# Side-chain replacements in an antibody Fv against a Wolbachia IS110 transposase

## The covered surface

The binder covers a largely helical surface of an IS110 family transposase from Wolbachia, where nonpolar side chains lie beside several lysines. The target sequence may represent a single domain. All structures are models, and each gain, loss or tie in binding is computed rather than measured.

Target sequence: MQVNAILGVDISKKKFDVCLLVDSKKRHKVFQNNQDGFAKLVVWCNGHGANLTHLCLEATSWYGEDLATFMHDLGHNVSIVNPESFWQK

Starting Fv: VH: QVQLVQSGAEVKKPGASVKVSCKASGYIFTNFVAHWVRQAPGQGLEYMGWIIVGPGTTNYAQKFQGRVTMTRDTSISTVYMEVRRLRSDDTAVYYCATNENGEQVWGQGTLVTVSS VL: DIVMTQSPSSLSASVGDRVTITCRASQNIDNILHWYQHEPGKAPKLLIYAVDNLAGGVTSRFSGSGSGTDFTLTISTLQPEDFATYYCLQSDDDDSTFGGGTKVDIK

Modelled complex:
């Protein structure tokens, strides 16, 4: 059974900020931009009942590529979005 | 539906190692997270750590860092948990578990007895 | 390390009673707090995940509340099958910690 979860990400060289939206509840957390941080993001999402997410990355240079690959390889949907549109809503 | 089946009970001597297996039957997702929990006789539950099956990434509770290793074999849908340098206070029932969107599946438990 | 202080450690209650069990975290835990029921000889059973979400197949007699450092499990009308030991678990991305447990016995 698929949970309708949206994961908004603002990524930088060393870290990334996330906003997880599950059932109209928003949760925020910061993770390291490395393999350890990506794994912890997945476990954190699972702890909030989100096994699969629709990941929305801000349009940034190269810093989001490793996260996007990690999440895609785990079966998450990955989209590049305009961050102003996402965060303002 | 995922079911978790663990290896059978083991009797070990102090100083030895034990490796408990946990096989998922049914579908395995690459984002499958396996958690390990134990309960010693007369004690509460004790969290040991997790492994994400796809990438094999692990995280161990501080008490077990350096003594516990978790691995997986994705070709047979199995995760493993090994405790090294066993002591008598490692006698416990060891459980694997996984979360699926607000539901949780547990293995049947594996009794490990450490005695001389 | 986050320490989870669970109280009471045990209680006696009758069928029909309202039971309240608390957990206090040594620091703010981001509200990833789960509640488990455990009967001897069985695997633990998830009751509540992420503070107040009822797990699949769990009766609505169970509810959770709290935030920050203080969390509560409530059993509204105790039934014979509810006599067990209850544990909270905080799940941090660095470490997860069970509370010490609350044994609910027949009065």
């Amino acid at each position: 059974m698929q949970v309708n979860a949206i994961l908004g990400v603002d990524i930088s060289k060393k870290k990334f900020d996330v906003c997880l939206l599950v059932d109209s509840k928003k949760r925020h957390k910061v993770f390291q931009n490395n393999q350890d941080g990506f794994a912890k993001l997945v476990v954190w999402c699972n702890g909030h009942g989100a096994n699969l997410t629709h990941l929305c990355l801000e349009a940034t240079s190269w810093y989001g590529e490793d996260l996007a690959t990690f999440m895609h390889d785990l079966g998450h949907n990955v989209s590049i979005v305009n961050p102003e549109s996402f965060w303002q809503k | 539906q995922v079911q978790l089946v663990q290896s059978g009970a083991e009797v070990k001597k102090p100083g030895a190692s034990v490796k408990v297996s946990c096989k998922a039957s049914g579908y395995i997702f690459t984002n499958f997270v396996a958690h390990w929990v134990r309960q010693a006789p007369g004690q509460g539950l004790e969290y040991m750590g997790w492994i994400i099956v796809g990438p094999g990434t692990t995280n161990y509770a501080q008490k077990f860092q350096g003594r516990v290793t978790m691995t997986r074999d994705t070709s047979i849908s199995t995760v493993y948990m090994e405790v090294r340098r066993l002591r008598s206070d490692d006698t416990a029932v060891y459980y694997c578990a996984t979360n699926e969107n607000g539901e949780q599946v547990w293995g049947q438990g594996t009794l490990v007895t450490v005695s001389s | 390390d986050i320490v989870m202080t669970q109280s009471p450690s045990s209680l006696s209650a009758s069928v029909g009673d309202r039971v309240t069990i608390t957990c206090r975290a040594s620091q703010n835990i981001d509200n990833i707090l789960h509640w488990y029921q455990h009967e001897p000889g069985k695997a633990p059973k998830l009751l509540i995940y992420a503070v107040d979400n009822l797990a699949g197949g769990v009766t609505s007699r169970f509810s959770g509340s709290g935030s920050g450092t203080d969390f509560t499990l409530t059993i509204s009308t105790l039934q014979p099958e509810d006599f067990a030991t209850y544990y909270c678990l905080q799940s941090d991305d660095d470490d997860s910690t069970f509370g010490g447990g609350t044994k609910v016995d027949i009065k």

Binder residues are marked HC (heavy chain) or LC (light chain), and unmarked residues belong to the target. Numbering is sequential along each chain.

Initially, the HC covers Ala39, Lys40, Val42 and Val43 on one helix and reaches Phe70, Asp73 and Leu74 on another. The LC meets Trp44, Gly47 and His48 and forms salt bridges with Lys25, Lys29 and Lys40. Each trial modifies, and is compared with, the working design, meaning the best so far.

## Trial 1: HC Asn31Thr

HC Asn31, in CDR-H1, hydrogen-bonds to the Asn51 backbone and rests against Leu74. The predicted binding outlook for its replacement with threonine is negative, so asparagine stays. Threonine contacts Leu74 and His76 but lacks the hydrogen bond, perhaps because its shorter side chain cannot reach Asn51 in this pose.

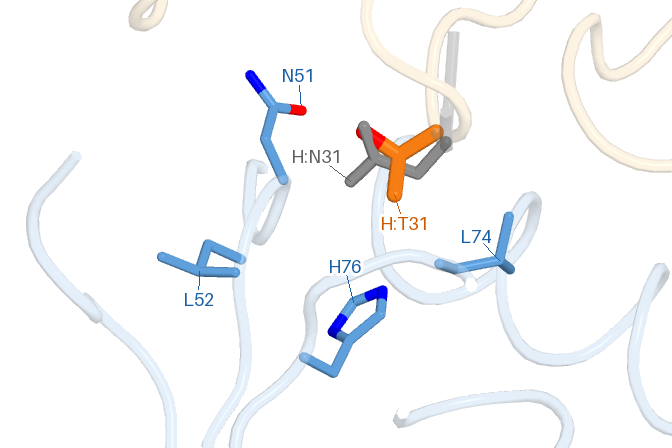
HC Asn31Thr near Asn51, Leu74 and His76, with the old side chain gray, the new one orange and the target's residues blue. These views use one predicted model apiece and draw its polar contacts as dashes; the text follows the consensus of the predictions, so the two can differ.

## Trial 2: HC Thr30Arg/HC Asn101Ser/LC Asn53Leu

HC Thr30 hydrogen-bonds to the Asp73 backbone, HC Asn101 grazes Met1 and Asn51, and LC Asn53 grazes Lys25. The resulting binder is predicted to be about as tight as the working design and is not adopted. Arginine preserves the bond to Asp73, while serine and leucine remain marginal, near Asn51 and Arg27 respectively. The tie probably reflects how little the main contacts change.

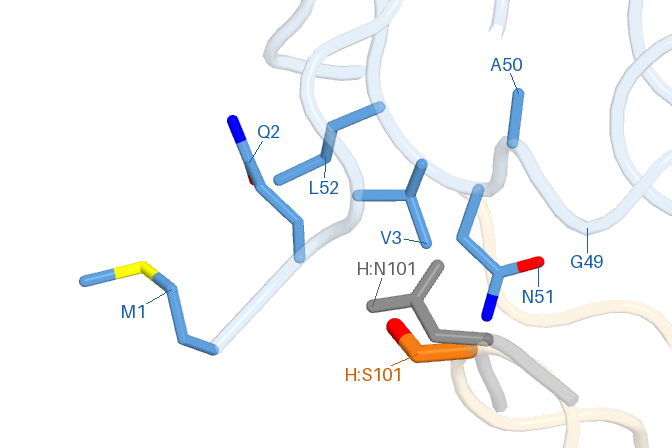
HC Asn101Ser with Met1, Gln2, Gly49 and Asn51.

## Trial 3: LC Asp52Pro

LC Asp52, in CDR-L2, forms a salt bridge with Lys25 on a target strand. The proline variant, set against the working design, is a weaker binder in the model and is dropped. Uncharged proline only brushes Lys25, and added packing between LC Asp94 and Lys40 apparently fails to make up for the lost ion pair.

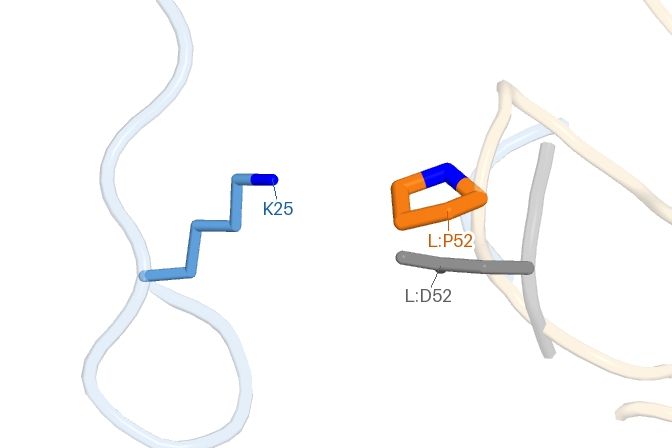
LC Asp52Pro beside Lys25.

## Trial 4: LC Asp52Tyr

The same partner of Lys25 now becomes a large aromatic residue. LC Asp52Tyr weakens predicted binding, and aspartate stays. Tyrosine also makes little contact with the lysine. Since two very different side chains give the same result, the missing negative charge is the likeliest common cause.

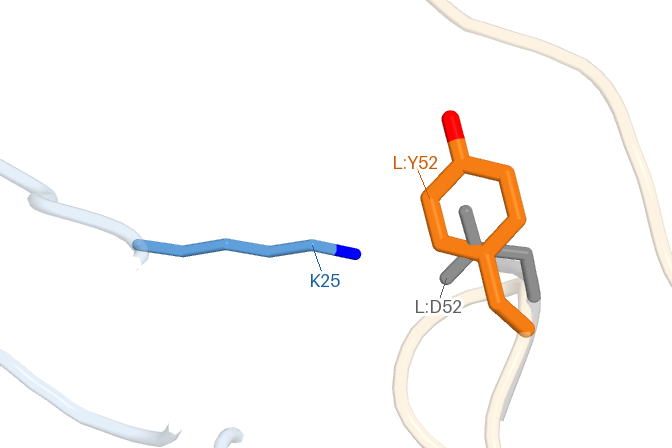
LC Asp52Tyr beside Lys25.

## Trial 5: LC Asp93Pro

LC Asp93, in CDR-L3, forms a salt bridge with Lys29 and lies against Lys40. Within the binder, the change to proline increases predicted affinity, and this variant becomes the working design.

Proline gives up the salt bridge but fits against Lys40, Val43 and Trp44. Elsewhere, HC Ile52 gains contact with Leu74, and LC Asp94 packs against Lys40. A nonpolar ring plausibly suits the valine and tryptophan better than a carboxylate does, and it may also stiffen the loop. Lys29 still has an acidic partner in the new model, LC Asp92.

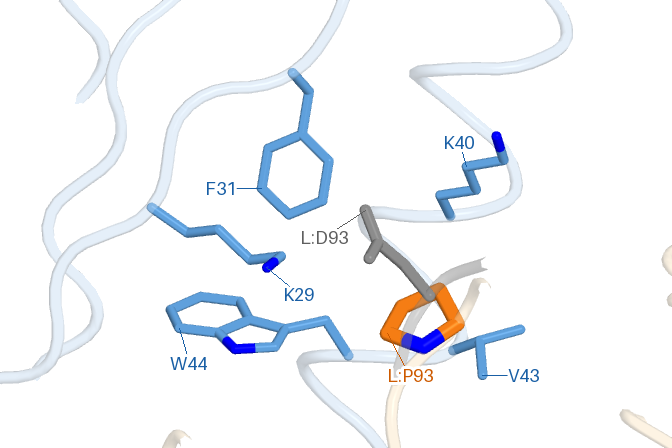
LC Asp93Pro with Lys29, Lys40, Val43 and Trp44.

## Trial 6: HC Asn31Ser/LC Ala50Arg/LC Asp92Glu

HC Asn31 rests against Leu74, LC Ala50 skims Gly47 and His48, and LC Asp92 pairs with Lys29. The predicted outlook for replacing all three is strongly negative, and none is kept.

Serine makes only faint contacts, arginine presses against His48, and glutamate retains the salt bridge. LC Asp30 gains contacts with Trp44 and His48, but LC Ile32 loses Trp44, LC His34 loses Gly47, and HC Ile52 yields Leu74 to HC Pro55. The bulky arginine may shift the interface, although no single replacement is isolated.

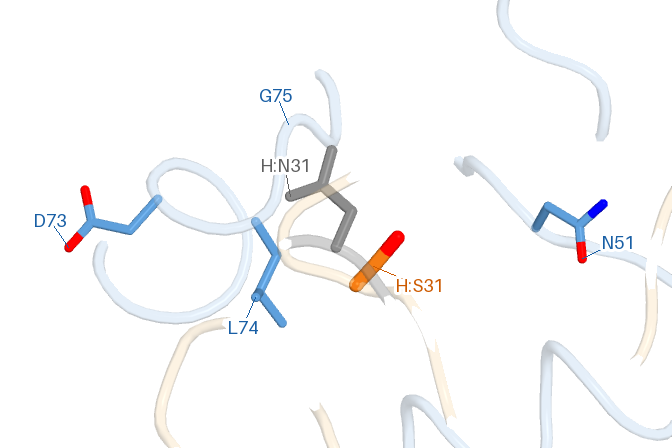
HC Asn31Ser with Asn51, Asp73, Leu74 and Gly75.

## Trial 7: HC Asn101Asp

HC Asn101, in CDR-H3, has only glancing contact with Met1 and Asn51. With aspartate here, the binder is expected to be about as tight as the working design, which stands. The new side chain merely grazes Asn51 and forms no salt bridge, so its charge seems to have little to act on.

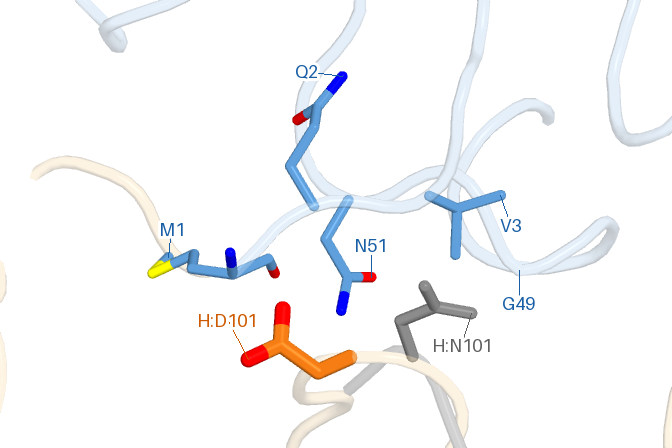
HC Asn101Asp with Met1, Gln2, Gly49 and Asn51.

## Trial 8: HC Asn99Leu/HC Asn101Gly/LC Ile32Glu

HC Asn99 and HC Asn101 sit loosely near Asn51, whereas LC Ile32 lies against Trp44, Gly47 and His48. The triple variant is a roughly equivalent binder in the model and is not carried forward.

Leucine just reaches Gly47, and glycine makes a backbone-to-backbone hydrogen bond with Asn46. Glutamate both touches and hydrogen-bonds to Trp44 and His48, whose rings carry nitrogen donors. Further hydrogen bonds form to Asp73 and Asn51, while some packing at Gly47, Gly49 and Leu74 disappears. The polar gains may simply balance these losses.

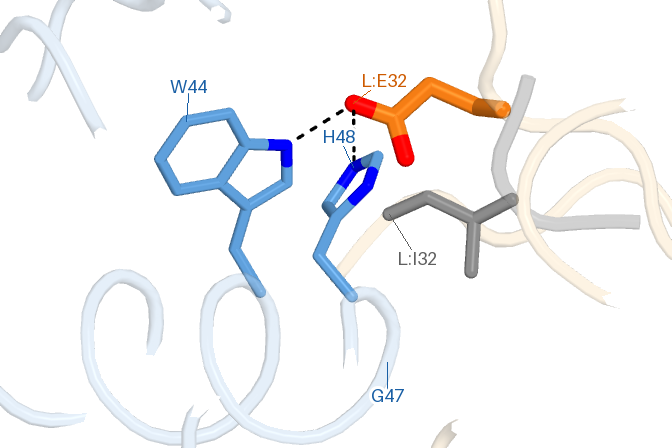
LC Ile32Glu with Trp44, Gly47 and His48.

## Trial 9: HC Ile28Thr/HC Thr57Asn/HC Asn101Gly

HC Ile28 has no lasting target contact, HC Thr57 rests against Ala39, and HC Asn101 skims Met1 and Asn51. Together, the replacements strengthen predicted binding, and all three enter the working design.

Threonine remains out of contact, asparagine still meets Ala39, and glycine is marginal near Asn51, without the Asn46 bond of trial 8. The contacts do not explain the gain, and it cannot be assigned to any one replacement.

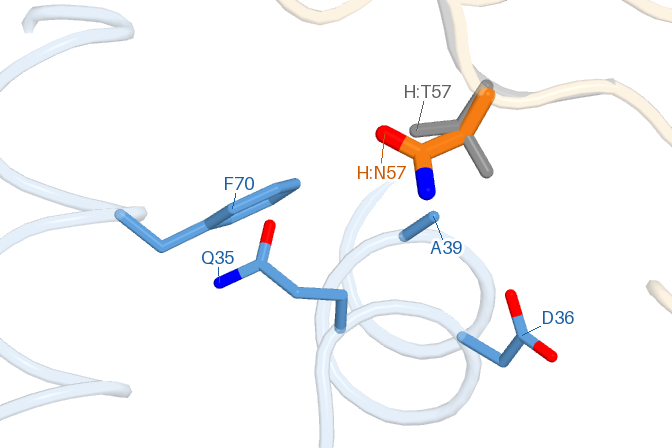
HC Thr57Asn with Gln35, Asp36, Ala39 and Phe70.

## Trial 10: HC Asn31Thr

In the current working design, HC Asn31 touches Leu74 and hydrogen-bonds to its backbone. This time, the change to threonine does not appreciably alter predicted affinity, and asparagine is retained. Threonine keeps the packing and again loses a hydrogen bond. The contrast with trial 1 suggests that the value of that bond depends on its partner and the surrounding design.

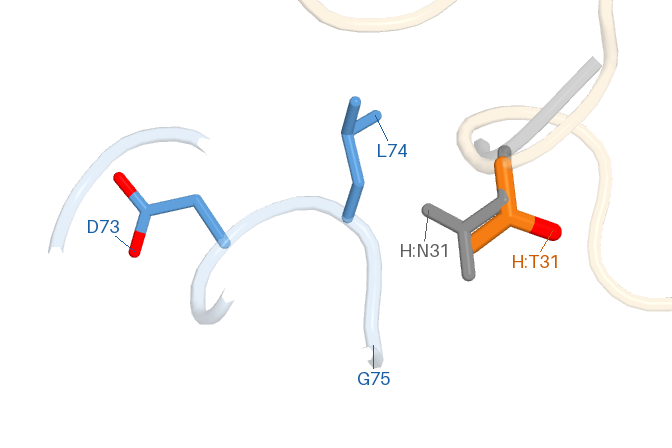
HC Asn31Thr with Asp73, Leu74 and Gly75.

## Trial 11: HC Phe32Leu

HC Phe32, in CDR-H1, makes no persistent contact with the target. The predicted outlook for leucine is neutral, and the working design is unchanged. Leucine also stays clear of the target, which probably accounts for the tie, although HC Ile52 picks up a contact with Phe70.

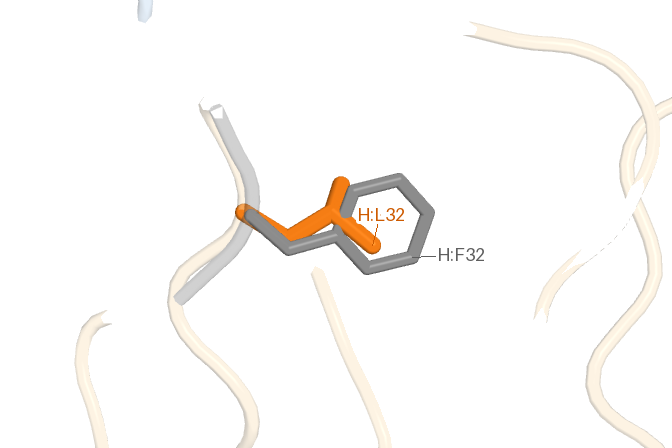
HC Phe32Leu, with no target residue close enough to be drawn.

## Trial 12: HC Pro55Tyr

HC Pro55, in CDR-H2, sits against Phe70. The binder carrying tyrosine is computed to be about as tight as the working design, so proline stays. The larger ring reaches Gln35, Phe70, Asp73 and Leu74 and adds a hydrogen bond to Asp73. Meanwhile, the salt bridge from LC Asp92 to Lys29 is lost, which may cancel the local gain.

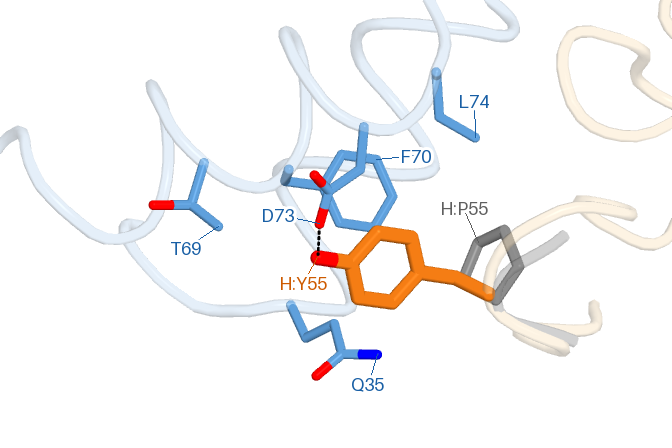
HC Pro55Tyr with Gln35, Phe70, Asp73 and Leu74.

## Trial 13: HC Trp50Leu/HC Gly102Met/LC Asp92Phe

HC Trp50 spans Ala39, Lys40 and Val43, HC Gly102 grazes Asn51, and LC Asp92 pairs with Lys29. Set against the working design, this variant is predicted to be a far weaker binder and is discarded.

Leucine reaches only Val43, methionine finds no steady partner, and phenylalanine cannot form the salt bridge. LC Pro93 also loses Lys40 and Val43. Reduced coverage of the helix and the missing ion pair probably both contribute, but their shares are unknown.

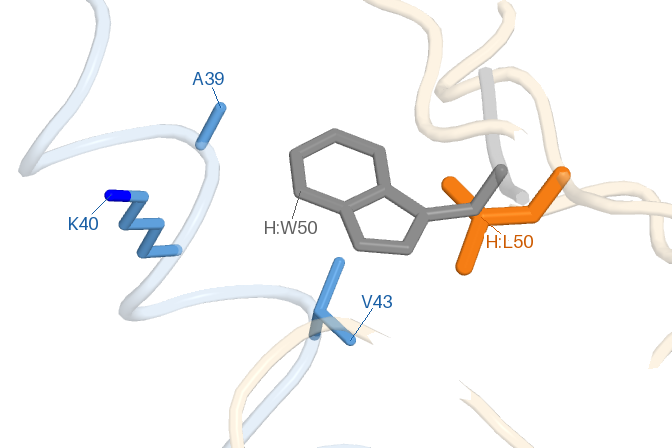
HC Trp50Leu with Ala39, Lys40 and Val43.

## Trial 14: HC Asn59Met/LC Ala50Tyr/LC Asp92Trp

HC Asn59 brushes Lys40, LC Ala50 lies loosely by Gly47 and His48, and LC Asp92 forms its salt bridge with Lys29. The combination greatly weakens predicted binding and is not kept.

Methionine is out of contact, tyrosine lies against Arg27 and His48, and tryptophan only grazes Val43. LC Asp94 takes over Lys29 and LC Asn53 hydrogen-bonds to Lys25, but LC Ile32 loses Trp44, Gly47 and His48. As in trial 6, a large residue at LC position 50 may displace LC Ile32, though both trials also alter LC Asp92.

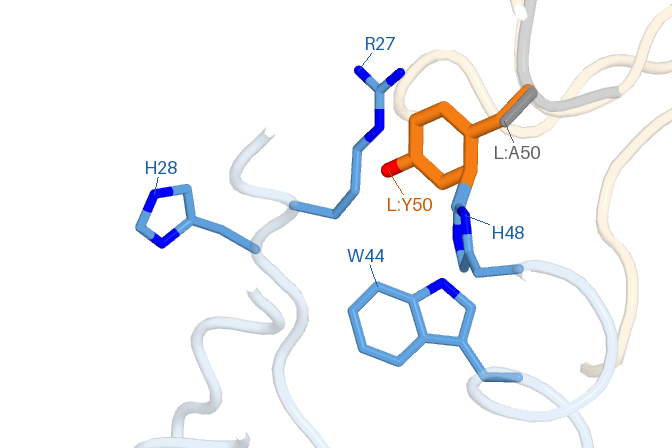
LC Ala50Tyr with Arg27, Trp44 and His48, the old binder laid onto the new pose.

## Trial 15: LC Tyr49Val

LC Tyr49, a framework residue, lies against Gly49 in a target loop. The change to valine decreases predicted affinity, so tyrosine remains. Valine has only slight contact with Gly47 and appears too short to cover the backbone exposed at Gly49, as a flat ring can.

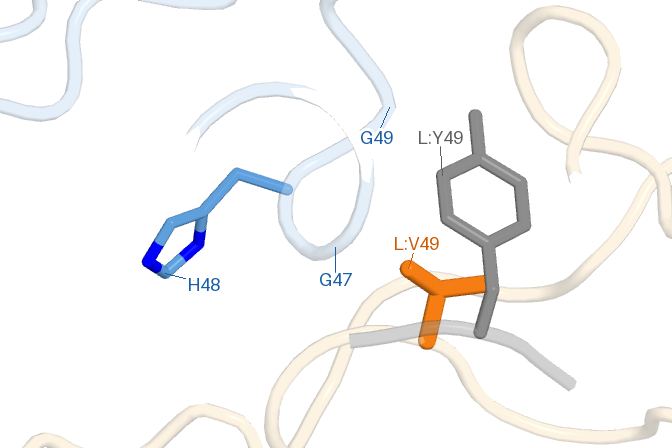
LC Tyr49Val with Gly47, His48 and Gly49.

## Trial 16: LC Asp94Leu

LC Asp94, in CDR-L3, both lies along Lys40 and forms a salt bridge with it. The predicted outlook for leucine is negative, and aspartate is kept. Leucine preserves the packing but not the ion pair, which suggests that charge matters more than nonpolar contact here.

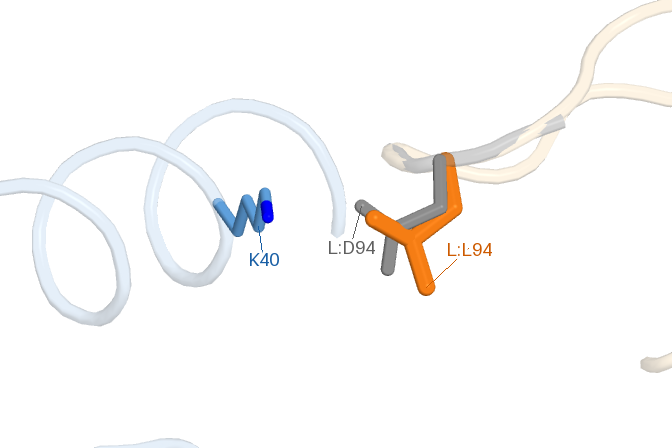
LC Asp94Leu beside Lys40.

## The resulting design

The best design carries HC Ile28Thr/HC Thr57Asn/HC Asn101Gly/LC Asp93Pro, from trials 5 and 9. It is predicted to bind far better than the starting Fv, and its interface is modelled with confidence.

Final Fv: VH: QVQLVQSGAEVKKPGASVKVSCKASGYTFTNFVAHWVRQAPGQGLEYMGWIIVGPGNTNYAQKFQGRVTMTRDTSISTVYMEVRRLRSDDTAVYYCATNEGGEQVWGQGTLVTVSS VL: DIVMTQSPSSLSASVGDRVTITCRASQNIDNILHWYQHEPGKAPKLLIYAVDNLAGGVTSRFSGSGSGTDFTLTISTLQPEDFATYYCLQSDPDDSTFGGGTKVDIK

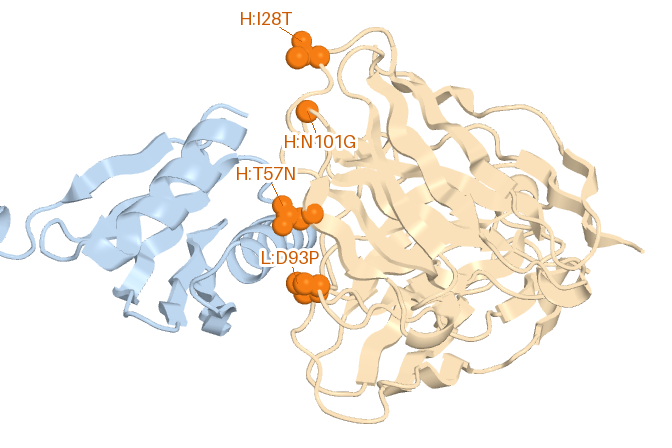
The whole final complex, with the target pale blue, the binder pale orange and side chains that differ from the start as orange spheres.

## What the target wants from a binder

The predictions favor nonpolar coverage of the helix bearing Val43 and Trp44. HC Val33, HC Trp50 and HC Ile52 surround Val43, and proline is preferred to aspartate at LC position 93. LC Ile32 covers Trp44, Gly47 and His48, although glutamate is tolerated there in one combination. Beyond the helix, Gly49 is better matched by LC Tyr49 than by valine.

They also favor acidic partners for the lysines: LC Asp52 for Lys25 and LC Asp94 for Lys40, both supported by single replacements. LC Asp92 pairs with Lys29, but the evidence is weaker because it is only replaced in combinations. Asparagine is the safer choice at HC position 31, while HC positions 32, 55 and 101 tolerate the alternatives tried.

The predictions argue against removing the charge at LC position 52 or 94 or shrinking LC Tyr49. More tentatively, they disfavor a smaller side chain at HC position 50 and bulky ones at LC positions 50 and 92. Added contacts offer no predicted benefit in the trials where established ones are lost elsewhere in the interface.